A tyrosine in a surface loop marks the site addressed here on a peptidase C39-like domain-containing protein from Clostridia. Beside it lie a strand edge, a nonpolar helical patch and several acidic residues.

Target sequence: MNESRGKDPATWDEVLLDVAEVYENYTLVSTNHLQEFISFNEPYIESVTGHYACAVSALLACGAYYNAVDYTDIAGDYMDIWDSTGTTVSSESGGITYGSTTIGNIGPGFVDFCAGKNVSVTQNTDYSPNYNFFTNCIDRGDIAVVHCGIISSDTGERAGHSMAAEGYATLRAYNSGNTVHTLMVFDGWGDTVRYLNFDFDSWTDISGATFNG

Starting minibinder, 65 residues: RRVYLILNTKEEMEEVLKELEKVRDGDKSSPFSEDDSFHVEDLGSIPFTVNPLALIRVLKPVLSQ

Modelled complex:
């Protein structure tokens, strides 16, 4: 059960670079990204479905990438992914049902969802992936989910967040000359791609699921 | 550039699809460009963000129903 409860984009701002920060402070060493991508914003999902689980939102974007989403019933597909991943209720507050998704169910649950749509996808789950686990996936034209855990400064407890990885960019910082490996993600909170710092030295854990469709 | 679309009818979707296919085909008479990001409402119950090539892929099945 590694999902973040509720919304806390400020906790994640340290590890998620926006486009302006990248252009101002880094040069681009290498990059690739998917040419067709669709993203969903968790607050909109929450307002319509009454449900919040970031892994399910990330997988909805993956489903859209493989043409498994019925755009006339996006909310139904969200709840189907919630079910196929075995997402369980972790809490209820303010009329919203918050869910937790076991990391090991993200990949297989997505495959099951796609199979129900007659879309054939395979998956590979890695509980301690290197950067190439994701970049190889993107380079072949496939999408991934990255899951990260950090210690919340507010609570002292682990907070987890799952995001669809639709690209990558290796950057070089102007001020230090250091290389930074990033994944291009839709973090679920904004409408633009952000650059997840894969090299952040204080991750409690990183895991991922890559797909082949 | 961010483009906001509210797509309530088949006719609206057909008009948008026609202009998106021009972008795919390199026809510069389209008001859209390959760098546009589309925020789409009312097609489904949940808004989404999409690039031009992906939006073609979204609209074609919907229009076939």

All structures here are predicted, and every verdict on binding is computed from their interfaces rather than measured. Each step tests a binder mutation against the baseline, the best design so far.

## Step 1: Gly44Ile

Gly44Ile sharply reduces predicted binding and is dropped. This loop glycine makes a backbone hydrogen bond with target Tyr71, whereas the mutant cannot be placed reliably on the target. The loop may need a conformation that glycine allows and a branched side chain resists.

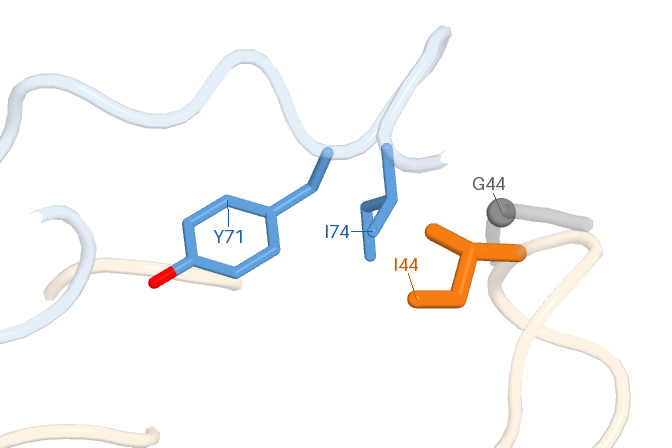
Gly44Ile near target Tyr71 and Ile74, with the old side chain gray, the new one orange and target residues blue. Throughout, dashed lines are the polar contacts of just the one model drawn; only those that persist from model to model count as bonds in the text.

## Step 2: Asp42Ile

Asp42Ile ranks better and enters the baseline. The aspartate, on the binder's second strand, has no stable target contact, and isoleucine only grazes target Tyr71. Binder Leu43 and Gly44 both lose their contacts with that tyrosine, so the contacts do not readily explain the gain.

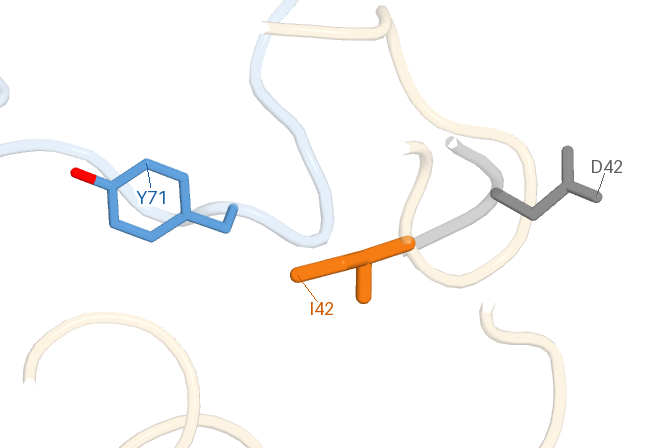
Asp42Ile beside target Tyr71.

## Step 3: Leu53Ala

Leu53Ala is predicted to be neutral, so leucine stays. Either residue rests against target Glu36 from the binder's second helix, suggesting that leucine's extra bulk adds little.

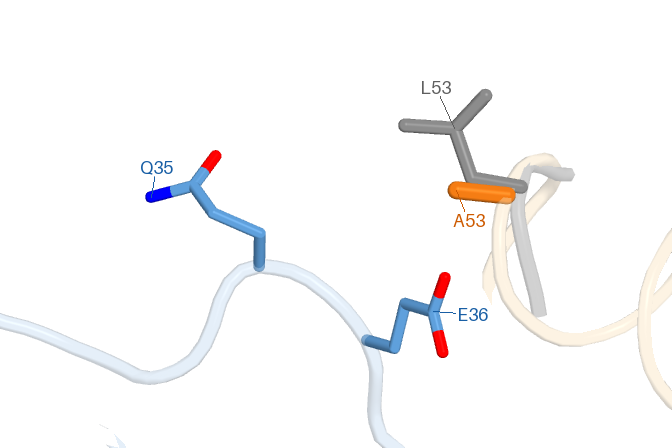
Leu53Ala with target Gln35 and Glu36.

## Step 4: Ser37Met

With Ser37Met, predicted binding is unchanged and the baseline stands. Serine, on the second strand, has no consistent partner, while methionine reaches target Phe37 and Phe186. Binder Arg2 meanwhile loses its hydrogen bond to the backbone of target Asp191, and the added nonpolar contact brings no net benefit.

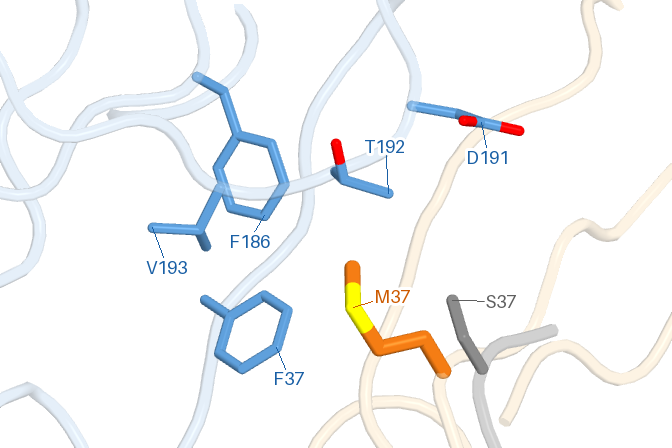
Ser37Met among target Phe37, Phe186 and Asp191.

## Step 5: Asn51Val

Asn51Val is far inferior by the score and is set aside. The loop asparagine hydrogen-bonds to the backbone of target Gln35 and lies against Phe37. With valine, no dependable binding arrangement emerges, plausibly because its side chain cannot satisfy polar backbone groups.

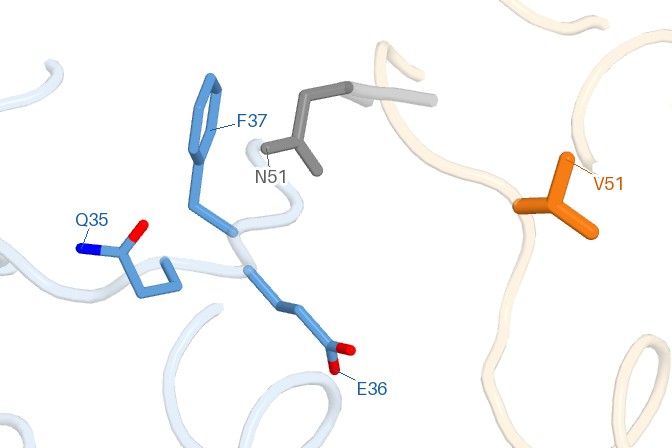
Asn51Val overlaid on the earlier design's pose, with target Gln35, Glu36 and Phe37.

## Step 6: Ala54Asn

Ala54Asn is predicted to be strongly deleterious, and alanine remains. Both residues contact target Glu36 and Ile38 from the second helix, and asparagine adds a hydrogen bond to the Phe37 backbone. Among other shifts, however, binder Asn51 loses its bond to target Gln35 and binder Leu53 leaves Glu36. The larger side chain probably disturbs a close fit.

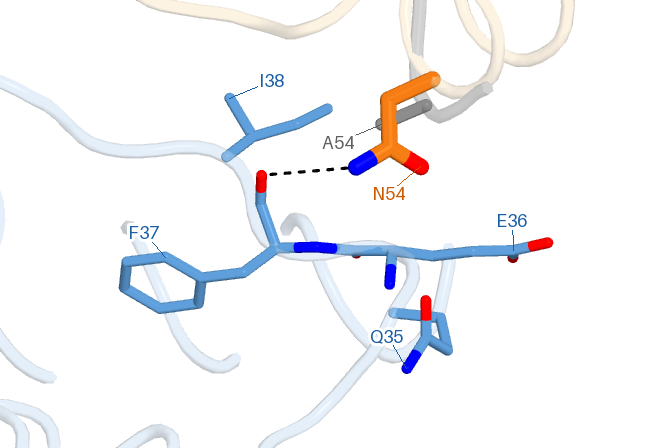
Ala54Asn facing target Gln35, Glu36, Phe37 and Ile38.

## Step 7: Arg2Glu

Arg2Glu ranks worse and is not kept. Arginine, on the first strand, forms a salt bridge with target Asp191 and hydrogen-bonds to its backbone. Glutamate makes no lasting contact, and binder His39 shifts from target Tyr44 to Asp191. Placing a negative charge near the aspartate is a likely cost.

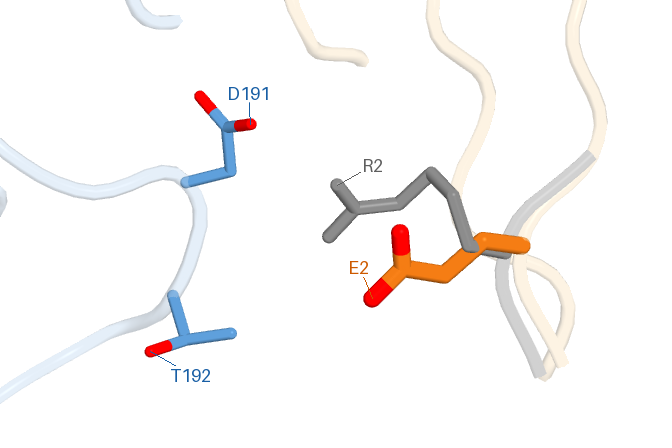
Arg2Glu near target Asp191 and Thr192.

## Step 8: Val50Arg

Val50Arg greatly reduces predicted binding and is discarded. Valine, on the third strand, sits against target Ile38, but the arginine variant yields no trustworthy model of the complex. A long, charged side chain probably fits poorly into this nonpolar spot.

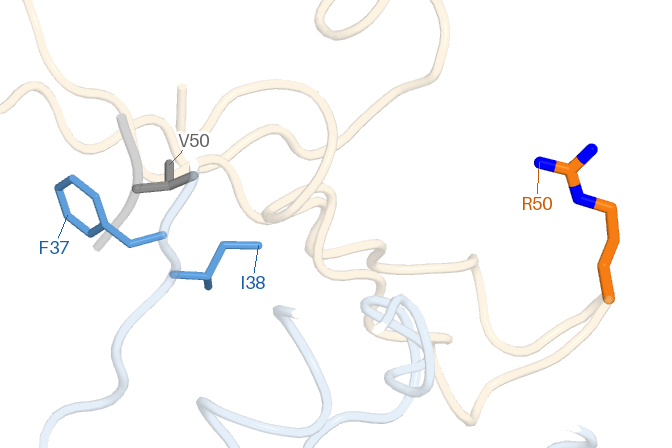
Val50Arg overlaid on the earlier design's pose, with target Phe37 and Ile38.

## Step 9: Val50Ala

Val50Ala is superior by the score and is carried forward. Where valine presses on target Ile38, alanine only brushes Phe37 and Ile38. Binder Ser45 gains contact with target Ile74, although binder Arg2 loses its bond to the Asp191 backbone. A smaller side chain may let the binder settle more comfortably against the target strand.

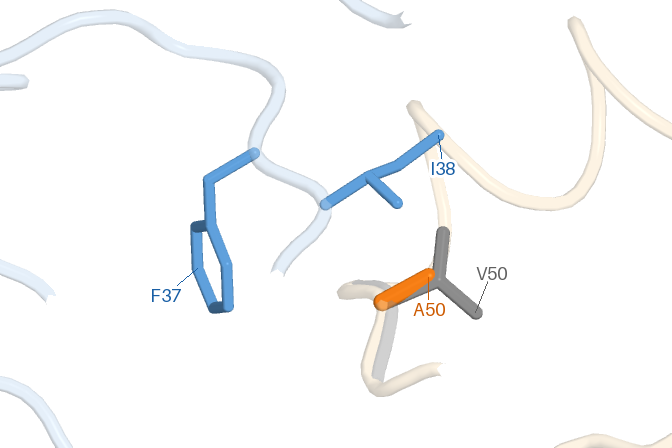
Val50Ala beside target Phe37 and Ile38.

## Step 10: Pro61Lys

Pro61Lys improves predicted binding and joins the baseline. Proline, in the second helix, has no regular target contact, while lysine hydrogen-bonds to the backbones of target Asn67 and Val69. Binder Ser45 trades its Ile74 contact for a bond to the backbone of target Tyr71, and binder Val62 also meets that tyrosine. Both the new bonds and the removal of a helix-breaking proline could contribute.

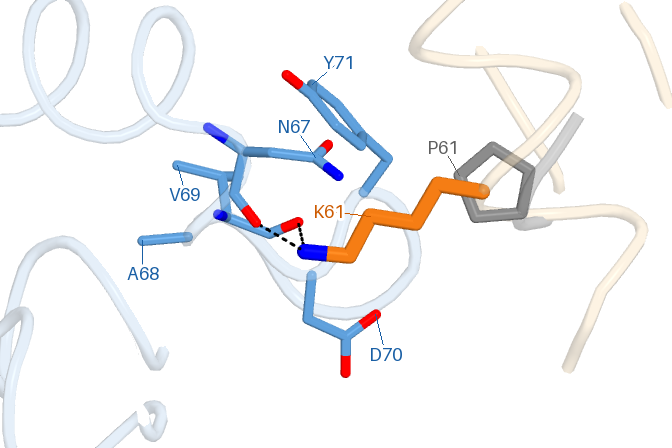
Pro61Lys along the target stretch from Asn67 to Tyr71.

## Step 11: Asn51Leu

Asn51Leu is predicted to be deleterious, so asparagine is retained. In this baseline it hydrogen-bonds to the backbones of target Gln35 and Phe37. Leucine loses these bonds and merely skims Phe37. Since the two residues are similar in size, the missing amide is the likely cause.

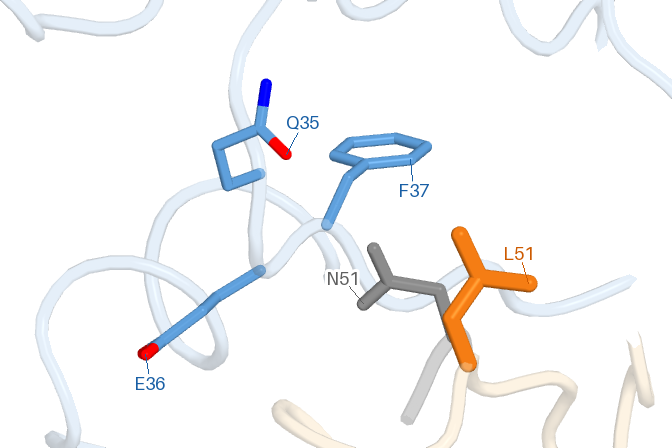
Asn51Leu with target Gln35, Glu36 and Phe37.

## Step 12: Ala54Gly

Ala54Gly ranks about level with the baseline and is not adopted. Alanine's contacts with target Glu36, Phe37 and Ile38 become faint with glycine. Binder Ala50 and Val58 close on Ile38 as binder Phe48 leaves it, so neighbours may compensate for the missing methyl group.

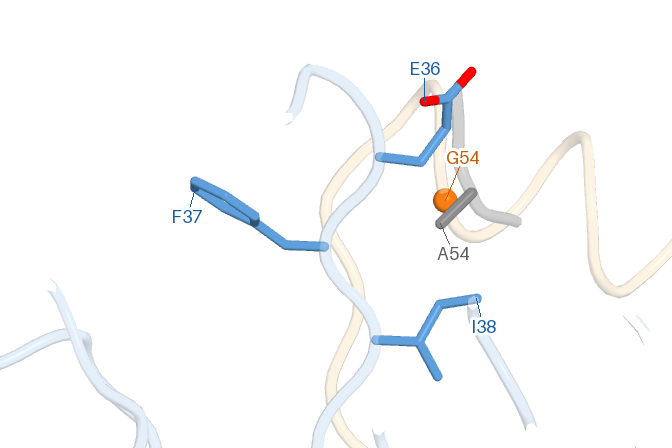
Ala54Gly facing target Glu36, Phe37 and Ile38.

## Step 13: Ala50Trp

Ala50Trp ranks far worse, and alanine stays. Tryptophan replaces a light touch on target Phe37 and Ile38 with fuller packing against Ile38 and Tyr71, while binder Ala54 loses contact with Phe37. The large ring may wedge the surfaces apart despite making contacts of its own.

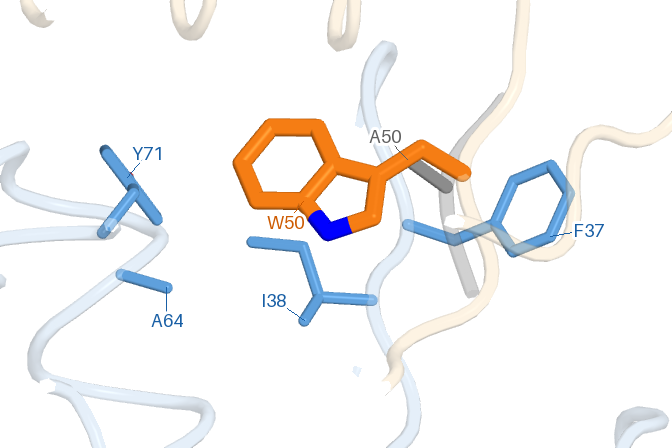
Ala50Trp among target Phe37, Ile38, Ala64 and Tyr71.

## Step 14: Leu53Thr

Leu53Thr leaves predicted binding unchanged, and the baseline holds. The smaller, polar threonine leans on target Glu36 as leucine does, suggesting that this contact does not require a hydrophobic residue.

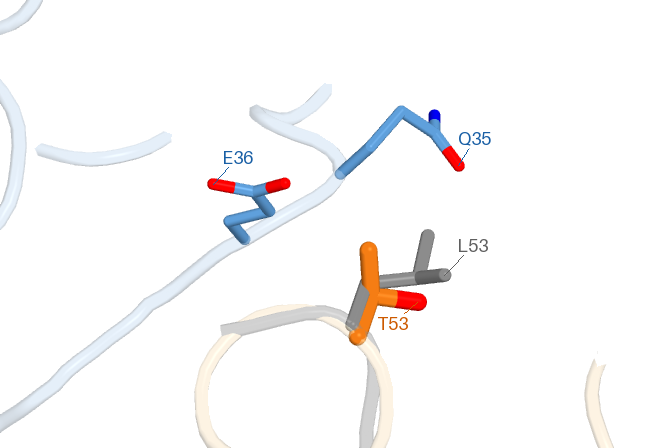
Leu53Thr near target Gln35 and Glu36.

## Step 15: Pro47Trp

Pro47Trp is equivalent by the score and is left out. Both residues lie against target Tyr44 from the loop before the third strand. Binder His39 takes over packing on target Asp191 from Arg2, and the larger ring offers no evident advantage.

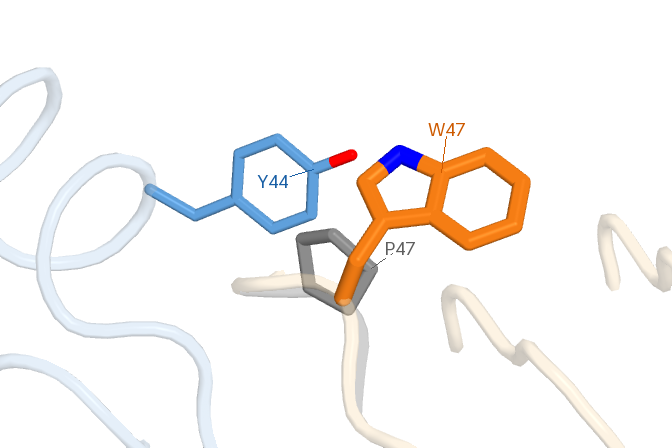
Pro47Trp beside target Tyr44.

## Step 16: Thr49His

Thr49His is predicted to be neutral, so threonine remains. The third strand keeps its backbone hydrogen bond with target Ser39, and histidine adds contact with Asp191. Pairing between main chains needs no particular side chain, which may explain the tolerance.

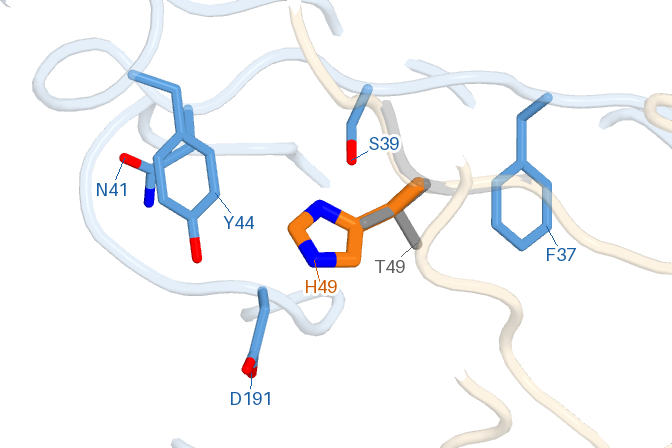
Thr49His with target Ser39, Tyr44 and Asp191.

## Step 17: Leu53Lys

Leu53Lys ranks about the same and is not carried forward. Like leucine, lysine rests on target Glu36. Despite their opposite charges, no salt bridge appears in the model.

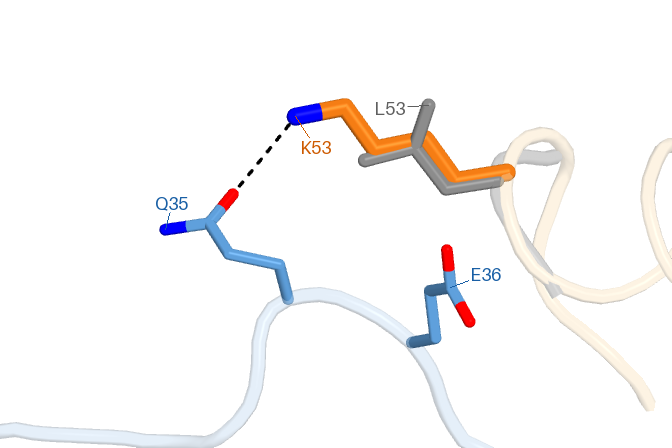
Leu53Lys beside target Gln35 and Glu36.

## Step 18: Arg2Gln

After Arg2Gln, predicted binding is unchanged, and arginine stays. Glutamine gives up the salt bridge and hydrogen bond to target Asp191, keeping only marginal contact. The salt bridge thus seems dispensable, and the glutamate penalty more likely reflects repulsion, though the baselines differ.

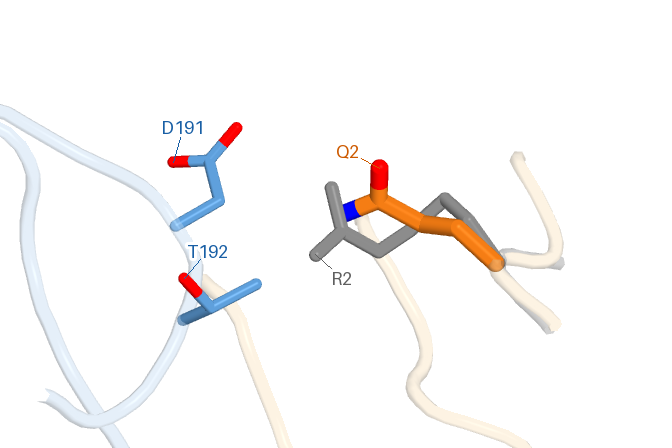
Arg2Gln near target Asp191 and Thr192.

## The resulting design

The best design carries Asp42Ile, Val50Ala and Pro61Lys. It ranks far better than the start, and its interface is predicted with confidence.

Final sequence: RRVYLILNTKEEMEEVLKELEKVRDGDKSSPFSEDDSFHVEILGSIPFTANPLALIRVLKKVLSQ

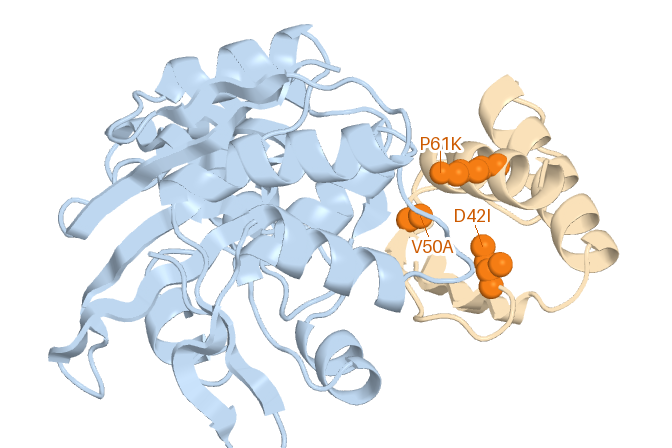
The final complex, with the target pale blue, the binder pale orange and side chains that differ from the start as orange spheres.

## What the target wants

The predictions favor a binder that pairs its backbone with target Ser39 through position 49 and covers the neighbouring nonpolar surface. Binder Ile46 meets target Ile45, Val48, Ile74 and Ala75, while binder Phe48 meets Ile38, Phe40 and Tyr71. From the second helix, Val58 and Val62 cover target Tyr71, and Arg57 forms a salt bridge with target Glu36. The roles of these side chains rest on modelled contacts alone.

The mutations point to small residues opposite target Ile38: alanine at binder position 50, and alanine or glycine at 54. They also favor asparagine at 51 and lysine at 61, both bonding to target backbone, and isoleucine over aspartate at 42. Positions 37, 47, 49 and 53 tolerate the replacements tried. For predicted binding, the changes to avoid are bulk at 50 or 54, a nonpolar residue at 51, isoleucine in place of Gly44, and a negative charge at position 2 facing target Asp191.